# Mutating a minibinder against 4-oxalocrotonate tautomerase

The target, 4-oxalocrotonate tautomerase from Bacillales: MPIVTIQVTREGTAPDRESITAEEKAALIKGASELLLNVLNKPLEATFVVIEEVDTENWGWGGLPALEYRRQLADKMK

The starting design, a 92-residue minibinder: SNNVAALIQVIDEDGRVILTFIIDEDGRLRVAFASGMSDDRRIRVIESFIRLLEEFLEVLRRTRPRQARRLARNIPQLRRYLRALKRRRDRS

A model of the two together, with the target as the first chain:
């Protein structure tokens, strides 16, 4: 069974921070499943889609936590 | 301000990654195809992904308009890439 994994960073750092809405998730699941059906001929009943929301502290980039690396890149653009 | 960064991987029944879409923190999209994917299939992938983005953007424009504007910048670039793929296929 094919699987589509969708990993997105979570915006904000508050304990009840905003996440991807249910409507946004449904649109991603539908679109990913249709891509596999229409392009790769994978039936919908055999297709899994997994969405993972990743806190920015768990997302590394450039050897640093993503927010820190982003800040360093912004400083270099000054 | 924080950008959404996303990784989308399509994994086949053998556990192989056959398609990768990366959206970086500036909202730019990159795509990687499995080795050996034909131009015809790459064309169909890009066409389908544009439709996915357009449908997703209909939702995202209501909920996250700033992020939606950044993501939408990819569509003209994808359409240019699609035209280049079609020209390459037609020359062969």
């Amino acid at each position: 069974m094919p699987i589509v994994t969708i990993q997105v960073t979570r915006e904000g750092t508050a304990p009840d921070r905003e996440s991807i809405t249910a409507e946004e998730k449904a649109a991603l699941i539908k679109g990913a499943s249709e891509l596999l059906l229409n392009v790769l001929n994978k039936p919908l009943e055999a297709t899994f889609v997994v969405i993972e929301e990743v806190d920015t502290e768990n997302w590394g980039w450039g050897g640093l936590p993503a927010l820190e690396y982003r800040r360093q890149l912004a400083d270099k653009m000054k | 301000s924080n950008n959404v960064a996303a990784l989308i991987q399509v994994i086949d029944e053998d556990g192989r990654v056959i398609l990768t879409f990366i959206i970086d923190e500036d909202g730019r999209l990159r795509v990687a195809f499995a080795s050996g994917m034909s131009d015809d299939r790459r064309i169909r992938v890009i066409e389908s992904f544009i439709r996915l983005l357009e449908e997703f953007l209909e939702v995202l424009r209501r909920t996250r308009p700033r992020q939606a504007r950044r993501l939408a910048r990819n569509i003209p670039q994808l359409r240019r890439y699609l035209r280049a793929l079609k020209r390459r296929r037609d020359r062969s």

The binder's first strand pairs with the target strand running from I3 to T9. Its first helix lies along the target helix spanning E23 to L40, and binder E13 and E25 form salt bridges with target K42 and R70. All structures and outcomes here are computed, with no experimental confirmation. Mutations always refer to the binder.

## Trial 1: L7G/I8Y

The L7G/I8Y mutant has greatly diminished predicted binding. In the starting design, binder L7 makes backbone hydrogen bonds with target Q7, while I8 packs against target I6. The mutant cannot be placed reliably, so there are no new contacts to read. Glycine may loosen the strand, or tyrosine may crowd the interface.

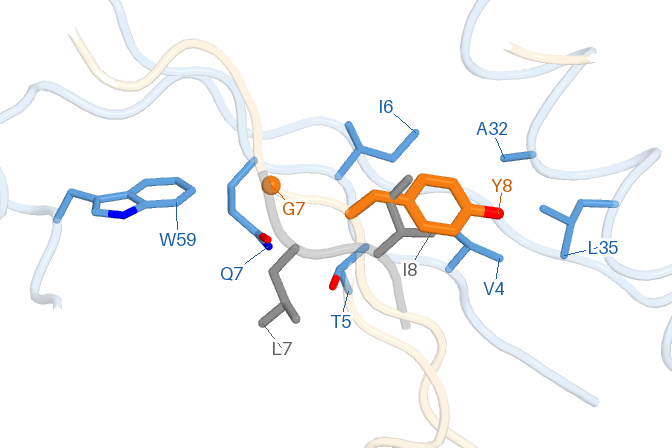
L7G/I8Y near target I6 and Q7, with old side chains gray, new ones orange and target residues blue. Each close-up shows one of several predicted models, with close polar atoms joined by dashes; the text counts only contacts that most of the models share.

## Trial 2: L7K/Q9R

L7K/Q9R is predicted to bind more loosely than the running best, still the starting design. Both binder positions keep their backbone hydrogen bonds, to target Q7 and T5 respectively. Placing two positive charges close together on one face of the strand may be costly, but the contacts do not explain the loss.

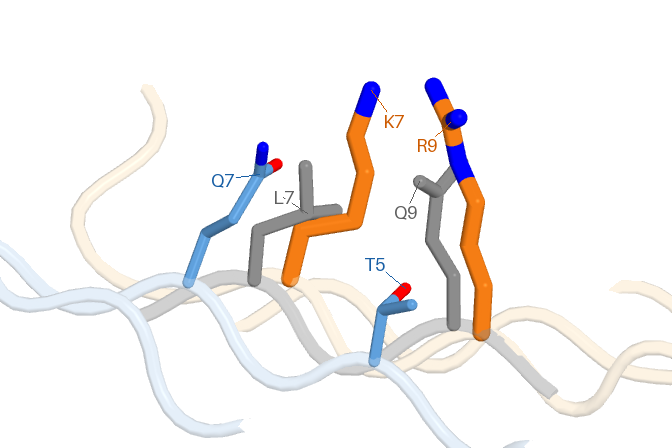
L7K/Q9R beside target T5 and Q7.

## Trial 3: E25M/E55V

So, E25M/E55V versus the running best: they are predicted to bind about the same. Binder loop position 25 trades its salt bridge with target R70 for packing against W61 and A66 and a backbone hydrogen bond to R70. On the helix, V55 gives up the salt bridge to target K30 but also escapes the like charge of E34. These exchanges may cancel.

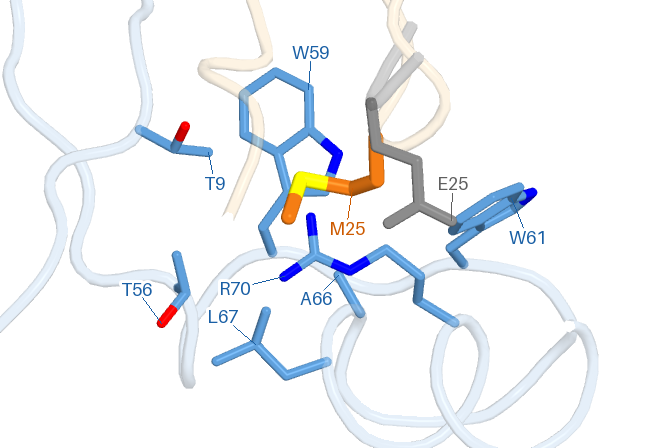
E25M near target W61, A66 and R70.

## Trial 4: R41V/V45I

The binder with R41V/V45I is a comparable hit to the running best in the prediction. Binder R41 packs against target L40, whereas the shorter valine only grazes V39 and L40. One helical turn along, I45 rests on target V39 just as V45 does, so its extra carbon finds no new partner.

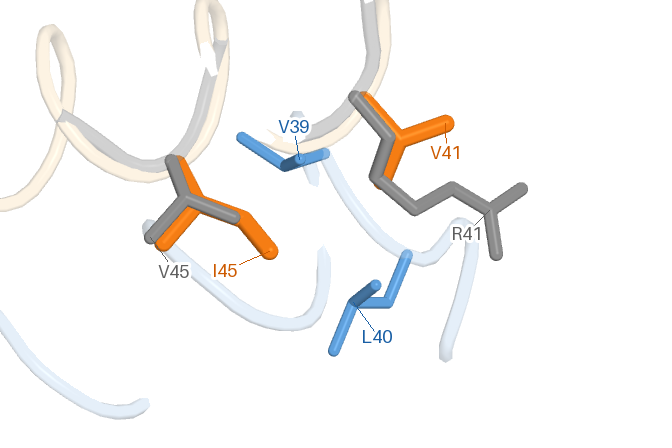
R41V/V45I beside target V39 and L40.

## Trial 5: L7Y/E13I

Predicted binding after L7Y/E13I is much weaker. Binder L7 pairs with target Q7, and loop residue E13 packs against target M1 and P2 while bridging to K42. The mutant has no dependable modelled position. Isoleucine cannot form that salt bridge, a plausible cost, though the bulky tyrosine could also be responsible.

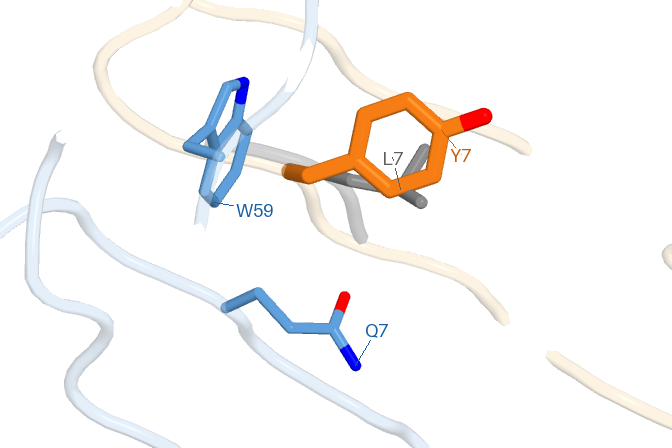
L7Y near target Q7 and W59.

## Trial 6: V4I/L52D

The V4I/L52D mutant looks like a wash in the prediction. Binder position 4 only brushes target T9 with either side chain. On the helix, D52 still sits against target G31 but brings a negative charge near E34. New contacts from binder N2 and N3 to target E11 may offset that repulsion.

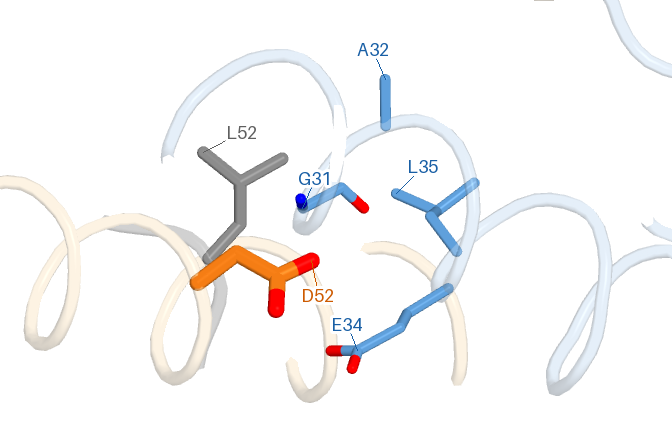
L52D near target G31 and E34.

## Trial 7: I8Y/V59A

The I8Y/V59A mutant shows sharply diminished predicted binding. The originals pack against the target strand (binder I8 on I6) and helix (binder V59 on E23 and E24); the mutant yields no trustworthy arrangement. Both large losses involving I8Y come with different partner mutations, which suggests, without proving it, that the aromatic ring fits poorly.

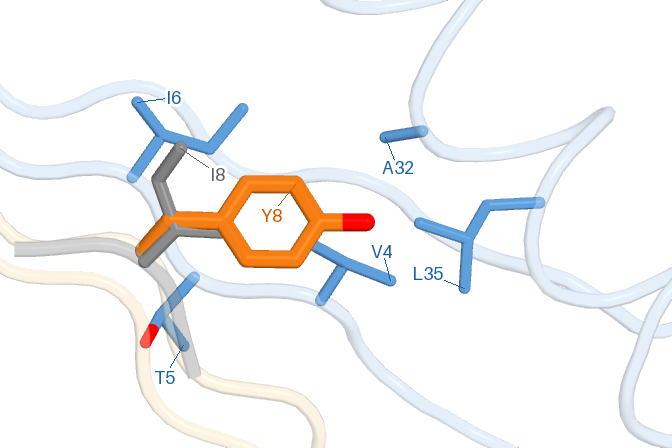
I8Y near target V4, I6 and L35.

## Trial 8: A5F/L52T

A5F/L52T is probably indistinguishable from the running best in predicted binding. Binder F5 keeps the backbone pairing with target T9 and adds packing against T9, W59, W61 and A66. T52 meets target G31 as leucine does. Elsewhere, binder F49 loses touch with target L35, as in several earlier variants. More contacts around one residue need not improve the whole interface.

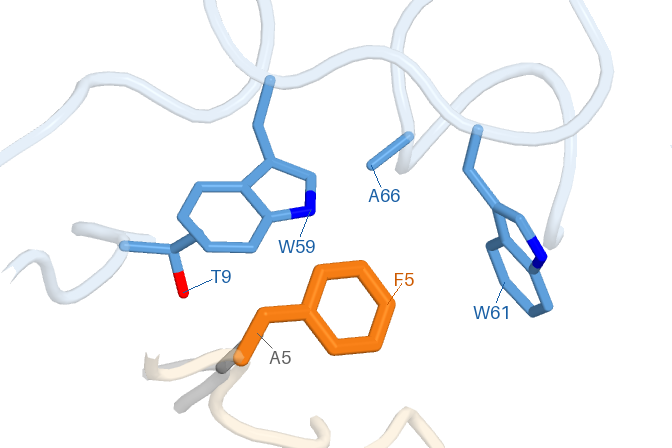
A5F among target T9, W59, W61 and A66.

## Trial 9: N3Y/I8N

So, N3Y/I8N versus the running best: the variant is predicted to bind far more weakly. Binder N3 hardly reaches target R70, while Y3 packs against target E11. N8 still contacts target I6, but puts a polar amide against a hydrocarbon side chain. Burying an amide without hydrogen-bond partners is costly and could explain the drop, although N3Y may contribute.

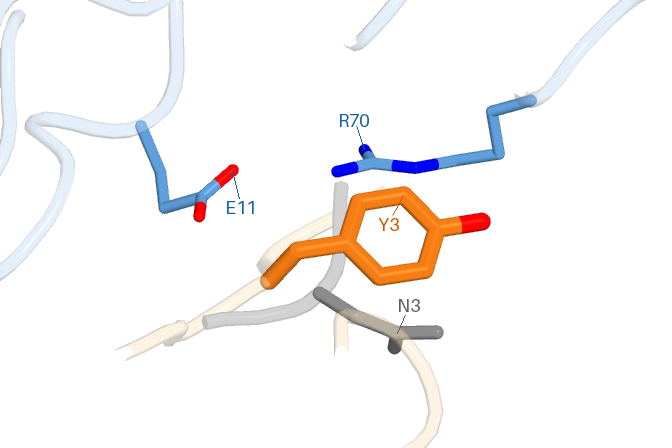
N3Y near target E11 and R70.

## Trial 10: R44M/V59N

The binder with R44M/V59N is a weaker predicted hit than the running best. M44 preserves the packing against target V39. N59 only skims target E23, E24 and A27, where valine packs against both glutamates, and neighbouring binder L60 loses its contact with E24. Looser packing at this end of the helix is a reasonable explanation.

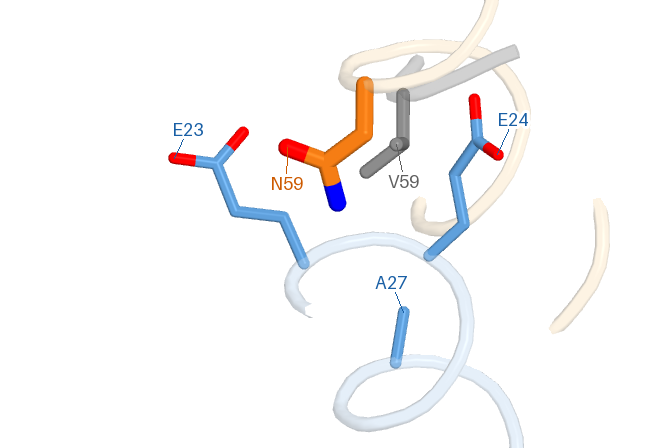
V59N near target E23, E24 and A27.

## Trial 11: N3M/D39Y

Predicted binding after N3M/D39Y is stronger, and this becomes the running best. In place of asparagine's glancing contact with target R70, binder M3 packs against target T9, T56, W59, W61 and A66. A flexible, nonpolar side chain suits this tryptophan-rich patch. Binder position 39 has no stable target contact before or after, so M3 is the likelier contributor, but the two are not tested apart.

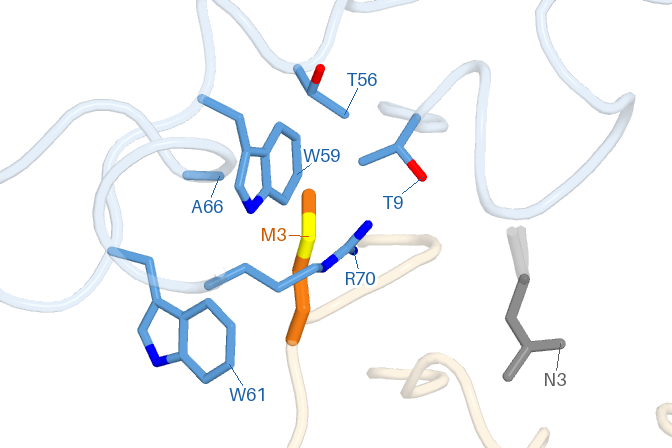
N3M among target T9, T56, W59, W61 and A66, with the old binder overlaid on the new pose.

## Trial 12: D12S/E25P

D12S/E25P, built on N3M/D39Y, looks like a wash in the prediction. Binder position 12 stays at the fringe of target P2. P25 exchanges the salt bridge with target R70 for packing against W61, while binder M3 loses W61 and gains L67. As in trial 3, nonpolar contact seems able to stand in for this bridge.

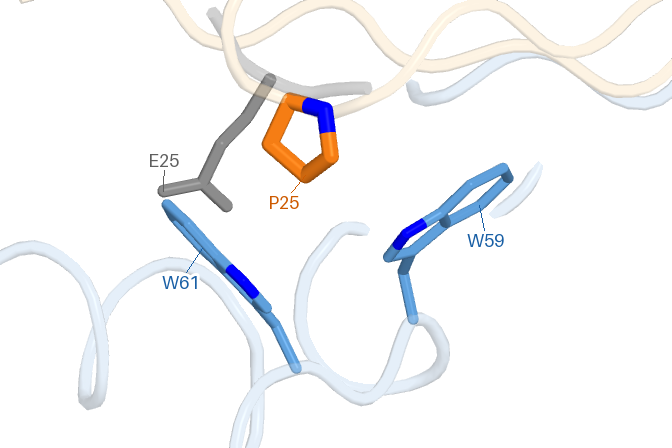
E25P near target W59 and W61, with the old binder overlaid on the new pose.

## Trial 13: A5V/R41L

The A5V/R41L mutant has enhanced predicted binding, and both mutations join the running best. Binder V5 keeps the backbone pairing with target T9, and L41 packs against target L40 as arginine does. Binder V4 switches from packing on target W59 to a backbone hydrogen bond with it, and M3 loses target T56. Valine favors strand geometry and leucine offers a wholly nonpolar partner for L40; either could account for the gain.

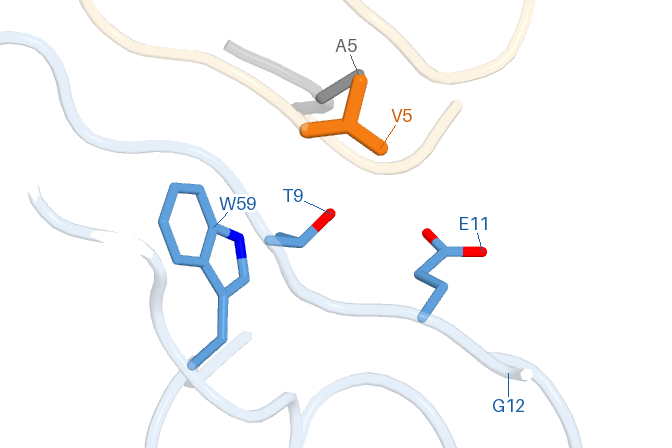
A5V near target T9, E11 and W59.

## Trial 14: L7R/R64N

L7R/R64N is predicted to be about level with the new running best. Binder R7 retains the backbone pairing with target Q7 and adds a further hydrogen bond to it. Loop residue N64 gives up arginine's packing and salt bridge with target E24 and its bond to the S19 backbone, reaching the target T13 backbone instead. Position 7 can apparently accommodate a positive charge, so charge there alone is unlikely to explain trial 2.

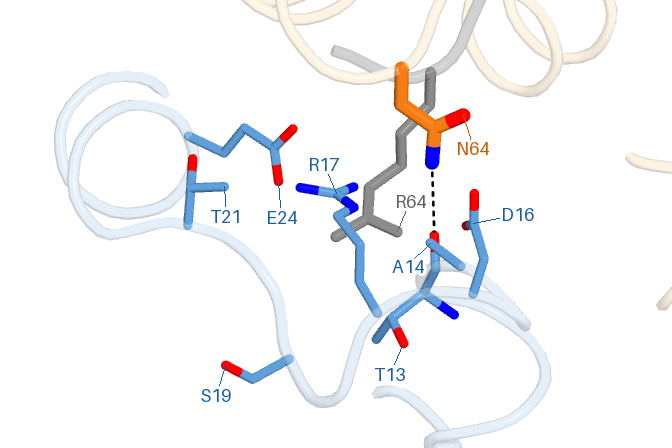
R64N near target T13, S19 and E24.

## Trial 15: I8L/E25D

So, I8L/E25D versus the running best: their predicted binding is about the same. Binder L8 packs against target I6 and also V4, keeping isoleucine's size and nonpolar character. D25 preserves the salt bridge with target R70 but sits near the like charge of target E11. Both swaps are conservative, which fits the outcome.

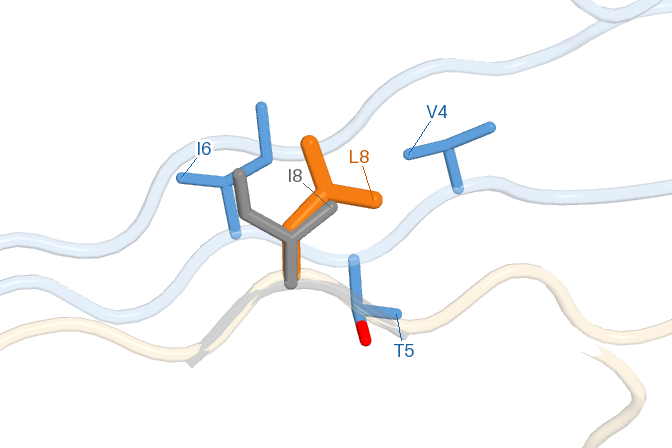
I8L beside target V4, T5 and I6.

## Trial 16: I8R/R62V

The binder with I8R/R62V is a much weaker predicted hit than the running best. R8 makes backbone hydrogen bonds with target T5 in place of isoleucine's packing on I6, and V62 loses the salt bridge to target E23. The binder shifts: V4 now pairs with target T9, and M3 leaves W61 and A66. The strand appears to slip by one residue, perhaps to avoid burying arginine's charge, though R62V may add to the loss.

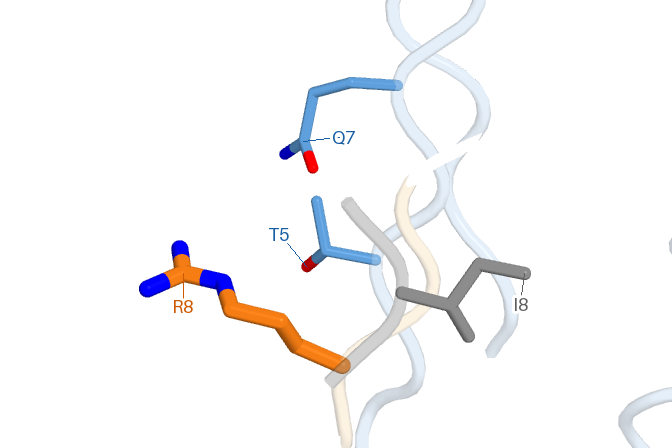
I8R near target T5 and Q7, with the old binder overlaid on the new pose.

## The final design

The best design overall comes from trial 13 and carries N3M/A5V/D39Y/R41L. It has a confidently modelled interface and is predicted to bind far better than the start.

Its sequence: SNMVVALIQVIDEDGRVILTFIIDEDGRLRVAFASGMSYDLRIRVIESFIRLLEEFLEVLRRTRPRQARRLARNIPQLRRYLRALKRRRDRS

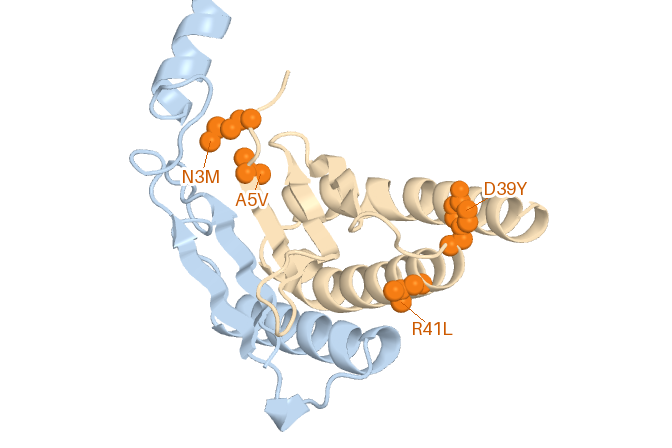
The final complex, with the target pale blue, the binder pale orange and side chains that differ from the start as orange spheres.

## What this target wants

The predictions favor a paired strand in which binder positions 5, 7, 9 and 11 bond through their backbones to target T9, Q7, T5 and I3. Position 8, facing target I6, appears to need a medium aliphatic side chain: isoleucine or leucine serves, while every variant with tyrosine, asparagine or arginine fares far worse, always alongside a second mutation. Binder V10 extends this nonpolar contact to target V4 and L36.

The gains come with methionine at binder position 3, against target T9, W61 and A66, and with valine at 5 and leucine at 41, the latter against target L40. Each arrives as half of a pair, so individual credit is uncertain.

Along the helix, the favored design keeps binder F49 on target L35, F56 on E24 and L28, and V59 on E23 and E24. Both variants that replace V59 lose ground, as do those removing the salt bridges from binder E13 to target K42 and from R62 to target E23, so these are safer kept. Binder positions 25, 52, 55 and 64 look more tolerant. Above all, the predictions argue against aromatic, polar or charged side chains facing target I6.